How does a small protein hold on to a surface that is part greasy and part charged? Our target, a putative nuclease from Ricinus communis, offers a site where aromatic rings and prolines lie among acidic side chains and a lysine. A partner has to cover the nonpolar parts without stranding the polar ones.

Here is the target: MIGGVPPPEGWFKINTDGTWKKSFGIATAAGLFRNSDGQWCGAFAIKLTDCYSAFVAELCSILNGLKIAWDAGFKNIILETDNKISVDTIYGDFDTKCIGDLEDLLITSIKEMLAMAWNVKLQHQYREGNQVAEALANFAVDFPPGKMVMLDYPPESTINLLIEDMHGAKFPRICAA

And here is our starting minibinder: LVEMEKELIRRKFKKYAPDAEVLDIFKINFEGKDYYVVEFRIKSGRIKFMDVRAKDLNSERFKRKIPLQSKN

Predicted starting complex, target first:
């Protein structure tokens, strides 16, 4: 099940992914927005700078997804990540002895976003339900460092995954504001 | 070759979306295939992106994609 179950009417779903390729020093983050009909409402992909772990990349993907959703005026959000530790850390009390300053800053920023005047649910999604977000993160590997790409339409490079997913979804033109 | 292909992309934008301004073009390799990512500004001032497979720059699909995705 690619992209997971569509959100309830009036809600948007964000699937995010962060990637860390330690051998190459490359980190990326991406996110995909879908409406209650399962339609593509946009995406982002970015090649991160100053990222040193998979956990940091995942947190960056969550934070960027929230910022973009807020700036787009979305008020009811389900954000899904395949990184359960990120979800548990953001909602739970975390031991500051176990995290670095960057992780703490990102988690604090995410918690501040969650406390703003909107409805956000952060939840875990199995990797199989997050494949489009993963493909978008891999799409960003060759970007110029720090370049963020915002996509109104699915990139051709991910179209096969979207075709597999489309048995329950419609194309993005229908959901454009 | 890359610079020639980028110039071809700029020419097609000028022809098929004359109100759009190409800001940047960069080449990526994804799953063994070469794509160009095009950053452009539309008439409203909004910045948008599209991708195209490097081997498809002269295709009818790319020709039609440019005006379709350059709309507000």
């Amino acid at each position: 099940m690619i992209g997971g179950v569509p959100p309830p009417e009036g809600w948007f779903k964000i699937n995010t992914d962060g990637t860390w390729k330690k051998s190459f020093g490359i980190a990326t983050a991406a996110g995909l927005f879908r409406n209650s009909d399962g339609q593509w409402c946009g995406a982002f992909a970015i090649k991160l700078t100053d990222c040193y772990s998979a956990f940091v990349a995942e947190l960056c993907s969550i934070l960027n997804g929230l910022k973009i959703a807020w700036d787009a005026g979305f008020k009811n959000i389900i954000l899904e990540t395949d990184n359960k530790i990120s979800v548990d850390t953001i909602y739970g009390d975390f031991d500051t002895k176990c995290i670095g300053d960057l992780e703490d800053l990102l988690i604090t920023s995410i918690k501040e976003m969650l406390a703003m005047a909107w409805n956000v649910k952060l939840q875990h999604q199995y990797r199989e339900g997050n494949q489009v977000a993963e493909a978008l993160a891999n799409f960003a590997v060759d970007f110029p460092p720090g370049k963020m790409v915002m996509l109104d339409y699915p990139p051709e490079s991910t179209i096969n995954l979207l075709i597999e997913d489309m048995h329950g979804a419609k194309f993005p033109r229908i959901c454009a504001a | 070759l890359v610079e020639m292909e980028k110039e071809l992309i700029r020419r097609k934008f000028k022809k098929y979306a004359p109100d759009a301004e190409v800001l940047d073009i960069f080449k990526i390799n994804f799953e063994g295939k070469d794509y160009y990512v095009v950053e452009f500004r539309i008439k409203s001032g909004r910045i948008k992106f599209m991708d195209v497979r490097a081997k498809d720059l002269n295709s009818e699909r790319f020709k039609r994609k440019i005006p379709l995705q350059s709309k507000n």

The structures are all computed, and the effect of each mutation is inferred from those predictions rather than measured.

At the start, the binder faces the site mainly with three strands. Its F26, I28 and F30 lie along the target's stretch from N138 to K147, and its F49 rests on V149 and M150. Among the charged pairs, binder D24 and E39 meet target K147, and binder R46 and K48 meet target D152. Throughout, residue numbers above 100 belong to the target and the rest to the binder. We compare each mutant with the best so far, which we call the working design.

## V37I+D51N

This pair is predicted to improve binding. On the second strand, I37 keeps valine's contact with target F139 and also reaches V149. On the third, N51 gives up aspartate's hydrogen bonds to the backbone of E156 and S157 for one to the backbone of Y153. Nearby, Y35 settles against F139 and P155, while R46 loses its salt bridge. More nonpolar contact and less negative charge beside E156 could both help, though we cannot separate them. Both mutations enter the working design.

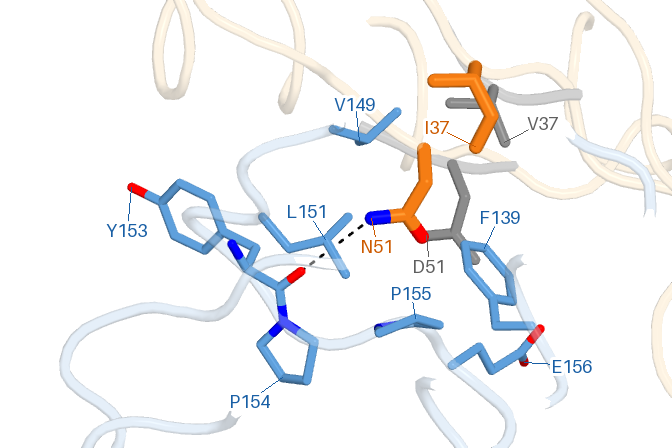
V37I and D51N near target F139, V149, Y153, P155 and E156, with old side chains gray, new ones orange and target residues blue. The close-ups each come from a single predicted structure, whose polar contacts are dashed; a bond that most other predictions lack is treated as absent in the text.

## F26K+F49L

Here the mutant ranks far lower. F26, on the first strand, lay against target F143, P144 and K147, and F49, on the third, against V149 and M150. Now the model cannot place the binder reliably. A positive charge near K147 and a smaller cover for V149 are both plausible causes.

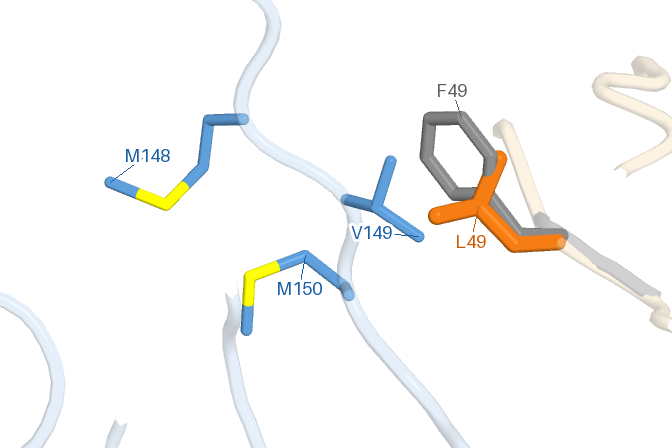
F49L, overlaid on the earlier design's pose, with target M148, V149 and M150.

## K48R+K65L

With these two, the modelled interaction gets stronger. R48, on the third strand, keeps lysine's salt bridge to target D152, and its guanidinium group may suit that carboxylate better. Position 65, in the second helix, has no lasting target contact just before or after the change. The contacts leave the gain unexplained, and we carry both mutations forward.

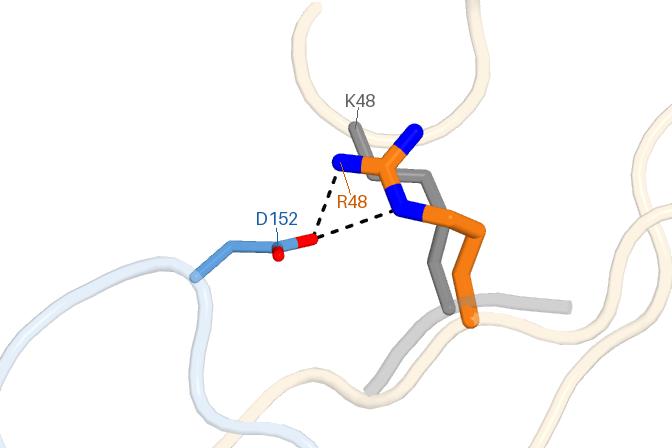
K48R beside target D152.

## E39V

E39V is predicted to impair binding severely. The glutamate, on the second strand, formed a salt bridge with target K147, and with valine no dependable arrangement emerges. Since this mutation comes alone, it suggests that the charge pair matters a great deal.

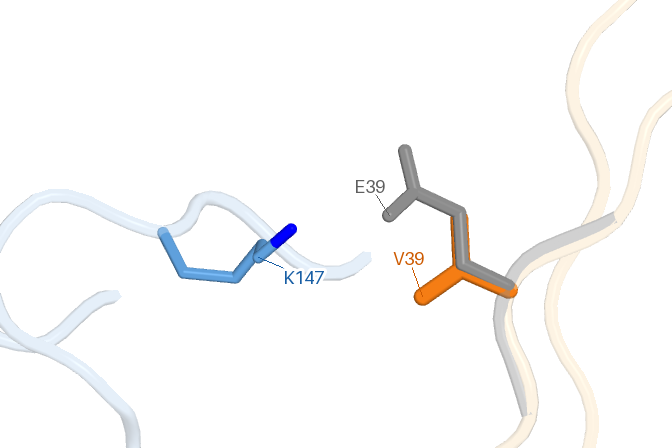
E39V, overlaid on the earlier design's pose, with target K147.

## E31D

Shortening this loop residue is predicted to be harmless, though no help. Glutamate only grazed target S157, and aspartate makes no consistent contact, so little seems to be at stake. We keep E31.

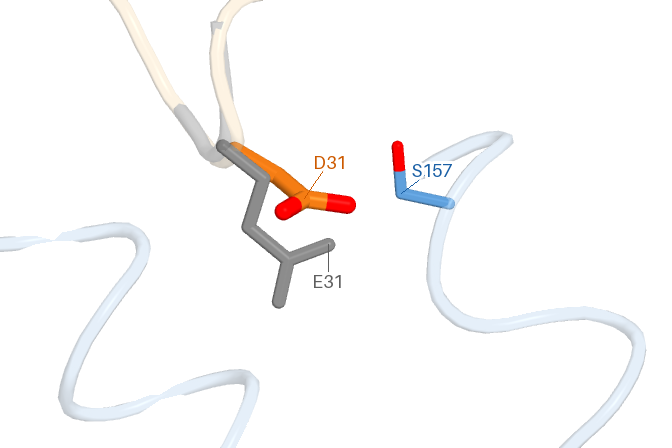
E31D near target S157.

## K33L

K33L ranks about level with the working design. Lysine and leucine alike just brush target S157 from the second strand, while binder F30 trades S157 for T158. We leave this one behind.

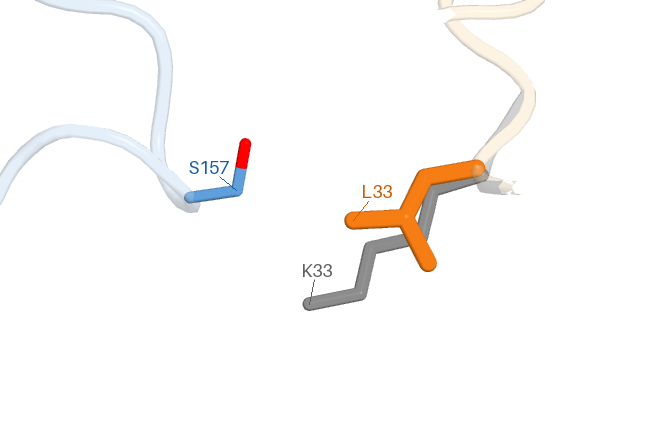
K33L near target S157.

## Q69V

Valine at position 69 leaves predicted binding essentially unchanged. Like glutamine, it leans from the second helix onto target Y153. Binder L65 now touches that ring too, without evident benefit, and Q69 stays.

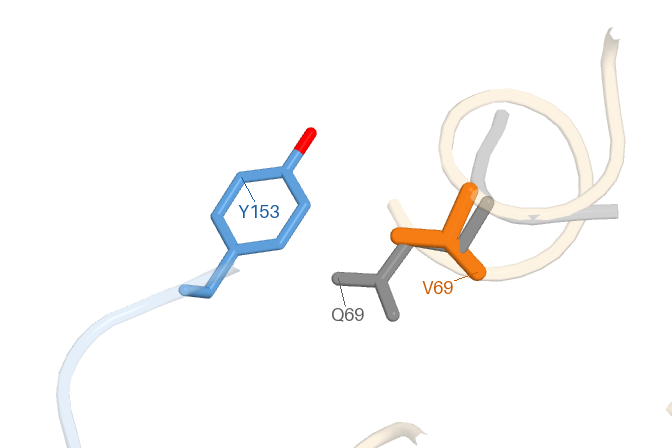
Q69V beside target Y153.

## Y35L

The modelled interaction gets weaker with Y35L. From the second strand, tyrosine packed against target F139 and P155 and hydrogen bonded to S157, including its backbone. Leucine hardly reaches F139, and binder N51 loses its bond to Y153 as well. The spot appears to reward both a ring and a hydroxyl, so we keep tyrosine.

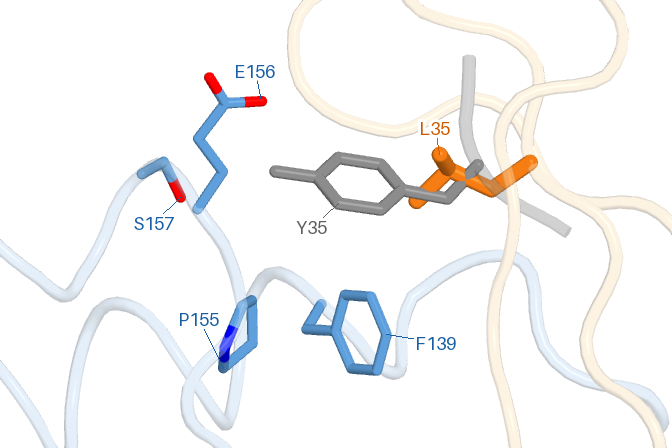
Y35L among target F139, P155, E156 and S157.

## K33M

Methionine at position 33 is predicted to be neutral. It skims target S157, as lysine does. Elsewhere, Y35 gains a hydrogen bond to the backbone of E156, while the salt bridges from D24 to K147 and R53 to E156 drop out. These shifts may offset each other, and the working design stands.

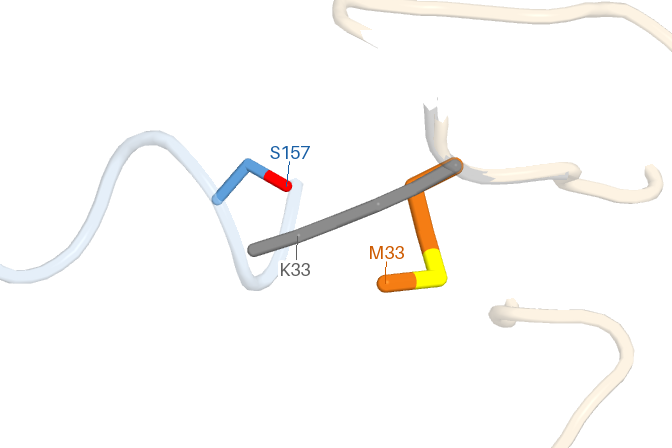
K33M near target S157.

## F26S+E39Y

This combination is predicted to be very harmful. It removes both the ring lying on target F143, P144 and K147 and a carboxylate paired with K147, and the binder's placement becomes uncertain. Losing E39 was already costly by itself, so we cannot say what serine adds.

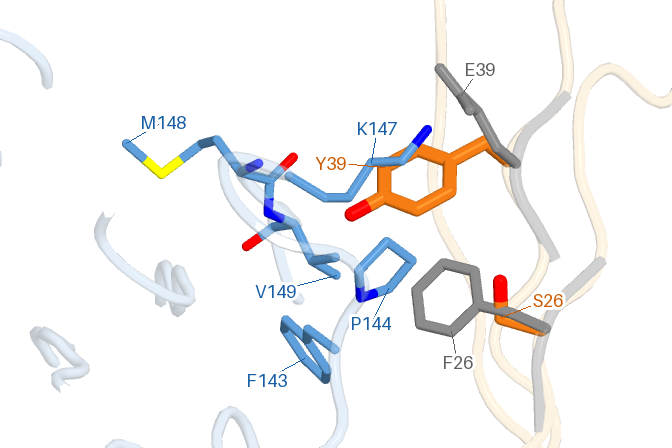
F26S and E39Y, overlaid on the earlier design's pose, with target F143, P144 and K147.

## F30L+F49H

F30L+F49H ranks far below the working design. On the first strand, leucine holds target N138 and F139 but lets go of A135 and S157. H49 still touches V149, and swaps packing on M150 for a hydrogen bond to its backbone. Y35 and N51 lose hydrogen bonds too. Thinner nonpolar packing is a likely cause, at either position or both.

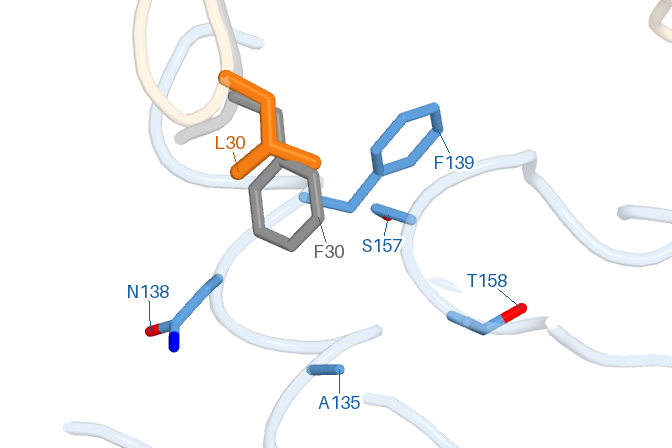
F30L with target A135, N138, F139 and S157.

## E31F

A phenylalanine in this loop makes the modelled interaction much weaker. The ring packs on target N138, where glutamate merely skirted S157, so the contacts do not explain the drop. With aspartate tolerated, perhaps the loop needs a small or polar residue here. An added contact need not mean a better design.

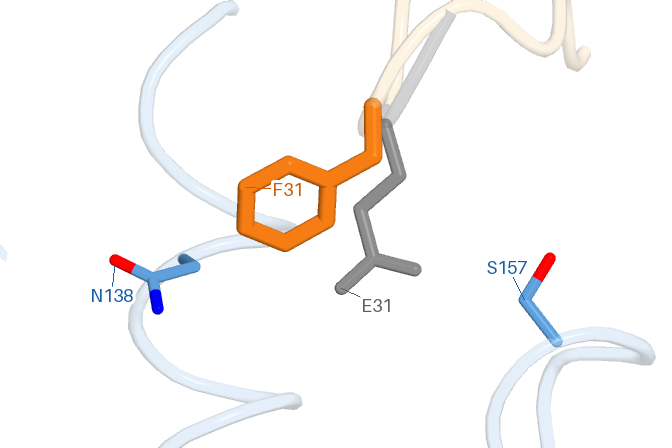
E31F near target N138 and S157.

## F26I+F30S

Replacing both rings on the first strand is predicted to impair binding greatly. I26 retains only target P144, and S30 only F139. Binder I37 shifts from F139 to F143, and Y35 loses P155 and a hydrogen bond to S157. The smaller side chains seem unable to span this surface, though their separate effects are unknown.

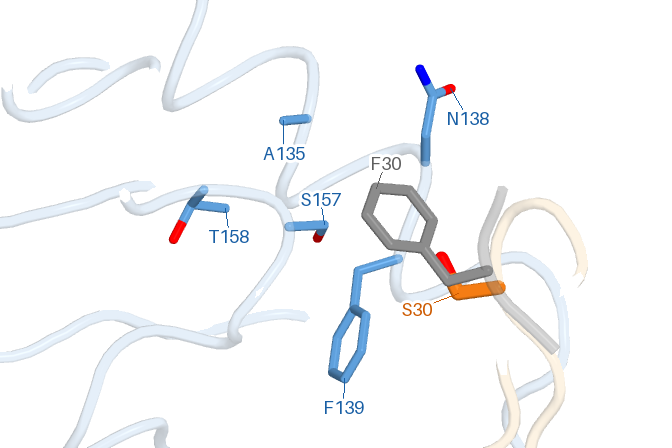
F30S with target A135, N138, F139 and S157.

## F30I

On its own, F30I ranks far lower. Phenylalanine reached across target A135, N138, F139 and S157, and with isoleucine the model finds no convincing complex. Isoleucine is hydrophobic too, so the ring's reach and flat shape probably matter, which also fits the leucine and serine mutants.

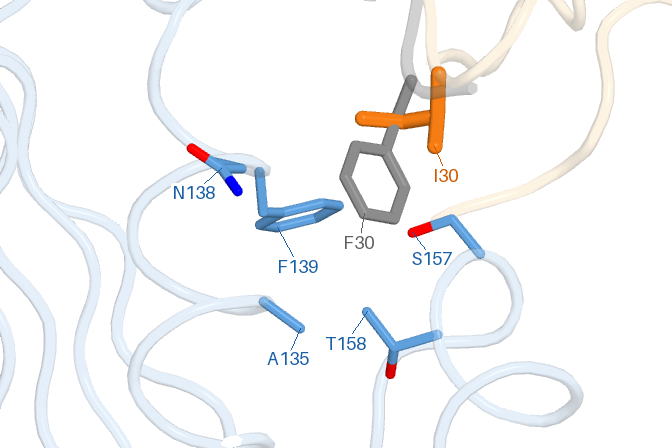
F30I with target A135, N138, F139 and S157.

## Q69Y

Q69Y is predicted to be helpful. Tyrosine keeps the contact with target Y153 and extends to D152. Binder M50 and N51 now pack on Y153 as well, and N51 adds a backbone hydrogen bond to it. A large ring may settle this target loop against the third strand in a way that glutamine and valine do not. Y69 joins the working design.

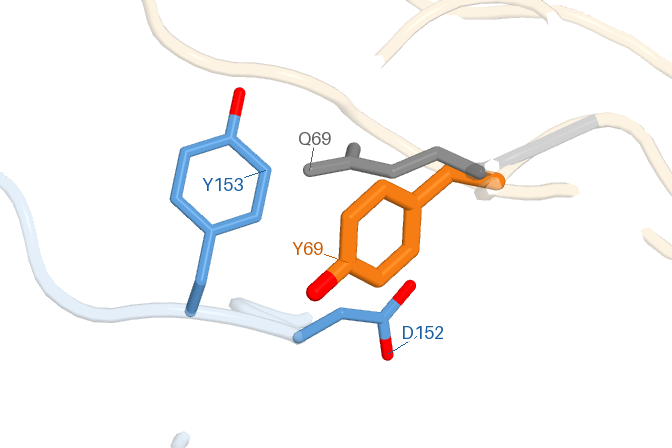
Q69Y beside target D152 and Y153.

## F26I+I37L

These mutations are predicted to be highly damaging to binding. F26 covered target F143, P144 and K147, I37 covered F139 and V149, and without them no trustworthy docking remains. Both replacements are nonpolar, which points to shape, at one position or both.

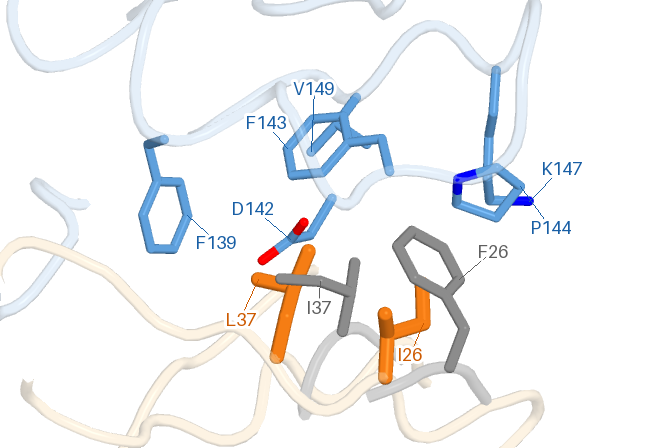
F26I and I37L with target F139, F143, P144, K147 and V149.

## F26Y+R53W

The modelled interaction weakens sharply with this pair. Y26 touches target P144 but no longer F143 or K147. On the third strand, W53 gives up arginine's salt bridge and only grazes E156. D24 also loses its bridge to K147. An awkward hydroxyl, lost charge pairing, or both could be responsible.

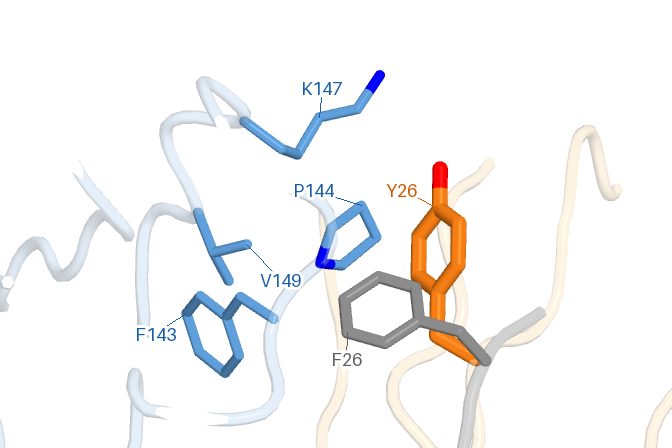
F26Y with target F143, P144, K147 and V149.

## F26L+I28R

F26L+I28R ranks much lower. On the first strand, I28 sat on target F139, D142 and F143, next to the patch under F26, and the mutant's position on the target is now unresolved. Arginine might in principle pair with D142, but it also brings a charge to two phenylalanines. That or the loss of the F26 ring could explain the result.

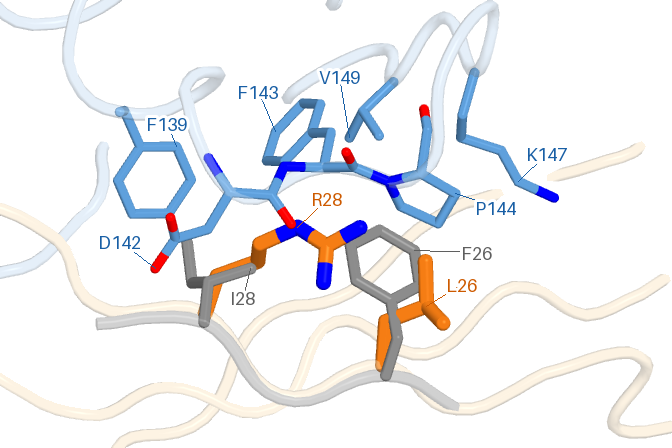
F26L and I28R, overlaid on the earlier design's pose, with target F139, D142, F143, P144 and K147.

## What this target wants

Our best design carries V37I+K48R+D51N+K65L+Q69Y. It ranks far above the start, and its interface is predicted with confidence.

Here is its sequence: LVEMEKELIRRKFKKYAPDAEVLDIFKINFEGKDYYIVEFRIKSGRIRFMNVRAKDLNSERFKRLIPLYSKN

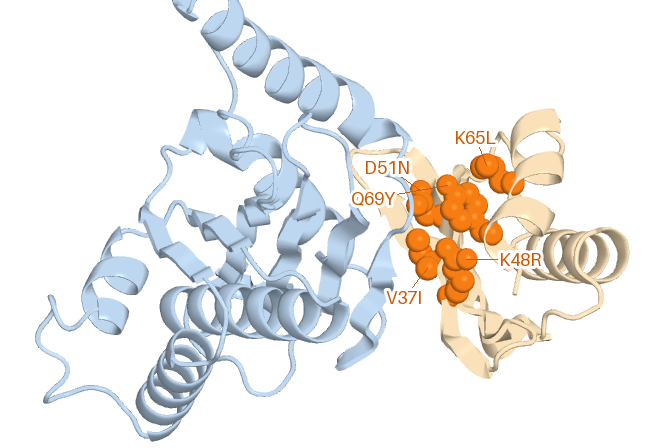
The final complex, with the target pale blue, the binder pale orange and side chains that differ from the start as orange spheres.

The predictions favor a broad nonpolar face over target F139, F143, P144 and V149, built from binder F26, I28, F30, I37 and F49. The case for phenylalanine is clearest at position 30. Every mutant that replaces F26 or F49 ranks far lower too, but each has a second mutation.

Around that face, the predictions favor an acid at position 39 for target K147, a tyrosine at 35 for F139, P155 and S157, and a large ring at 69 for Y153. The best design also has a neutral amide at 51 bonded to the backbone of Y153, and arginines at 48 and 53 for D152 and E156, though none of these is tested alone.

Position 33 tolerates leucine and methionine, and position 31 tolerates aspartate. What the predictions argue against is shrinking the interface rings, removing the E39 charge, or putting a bulky aromatic at position 31.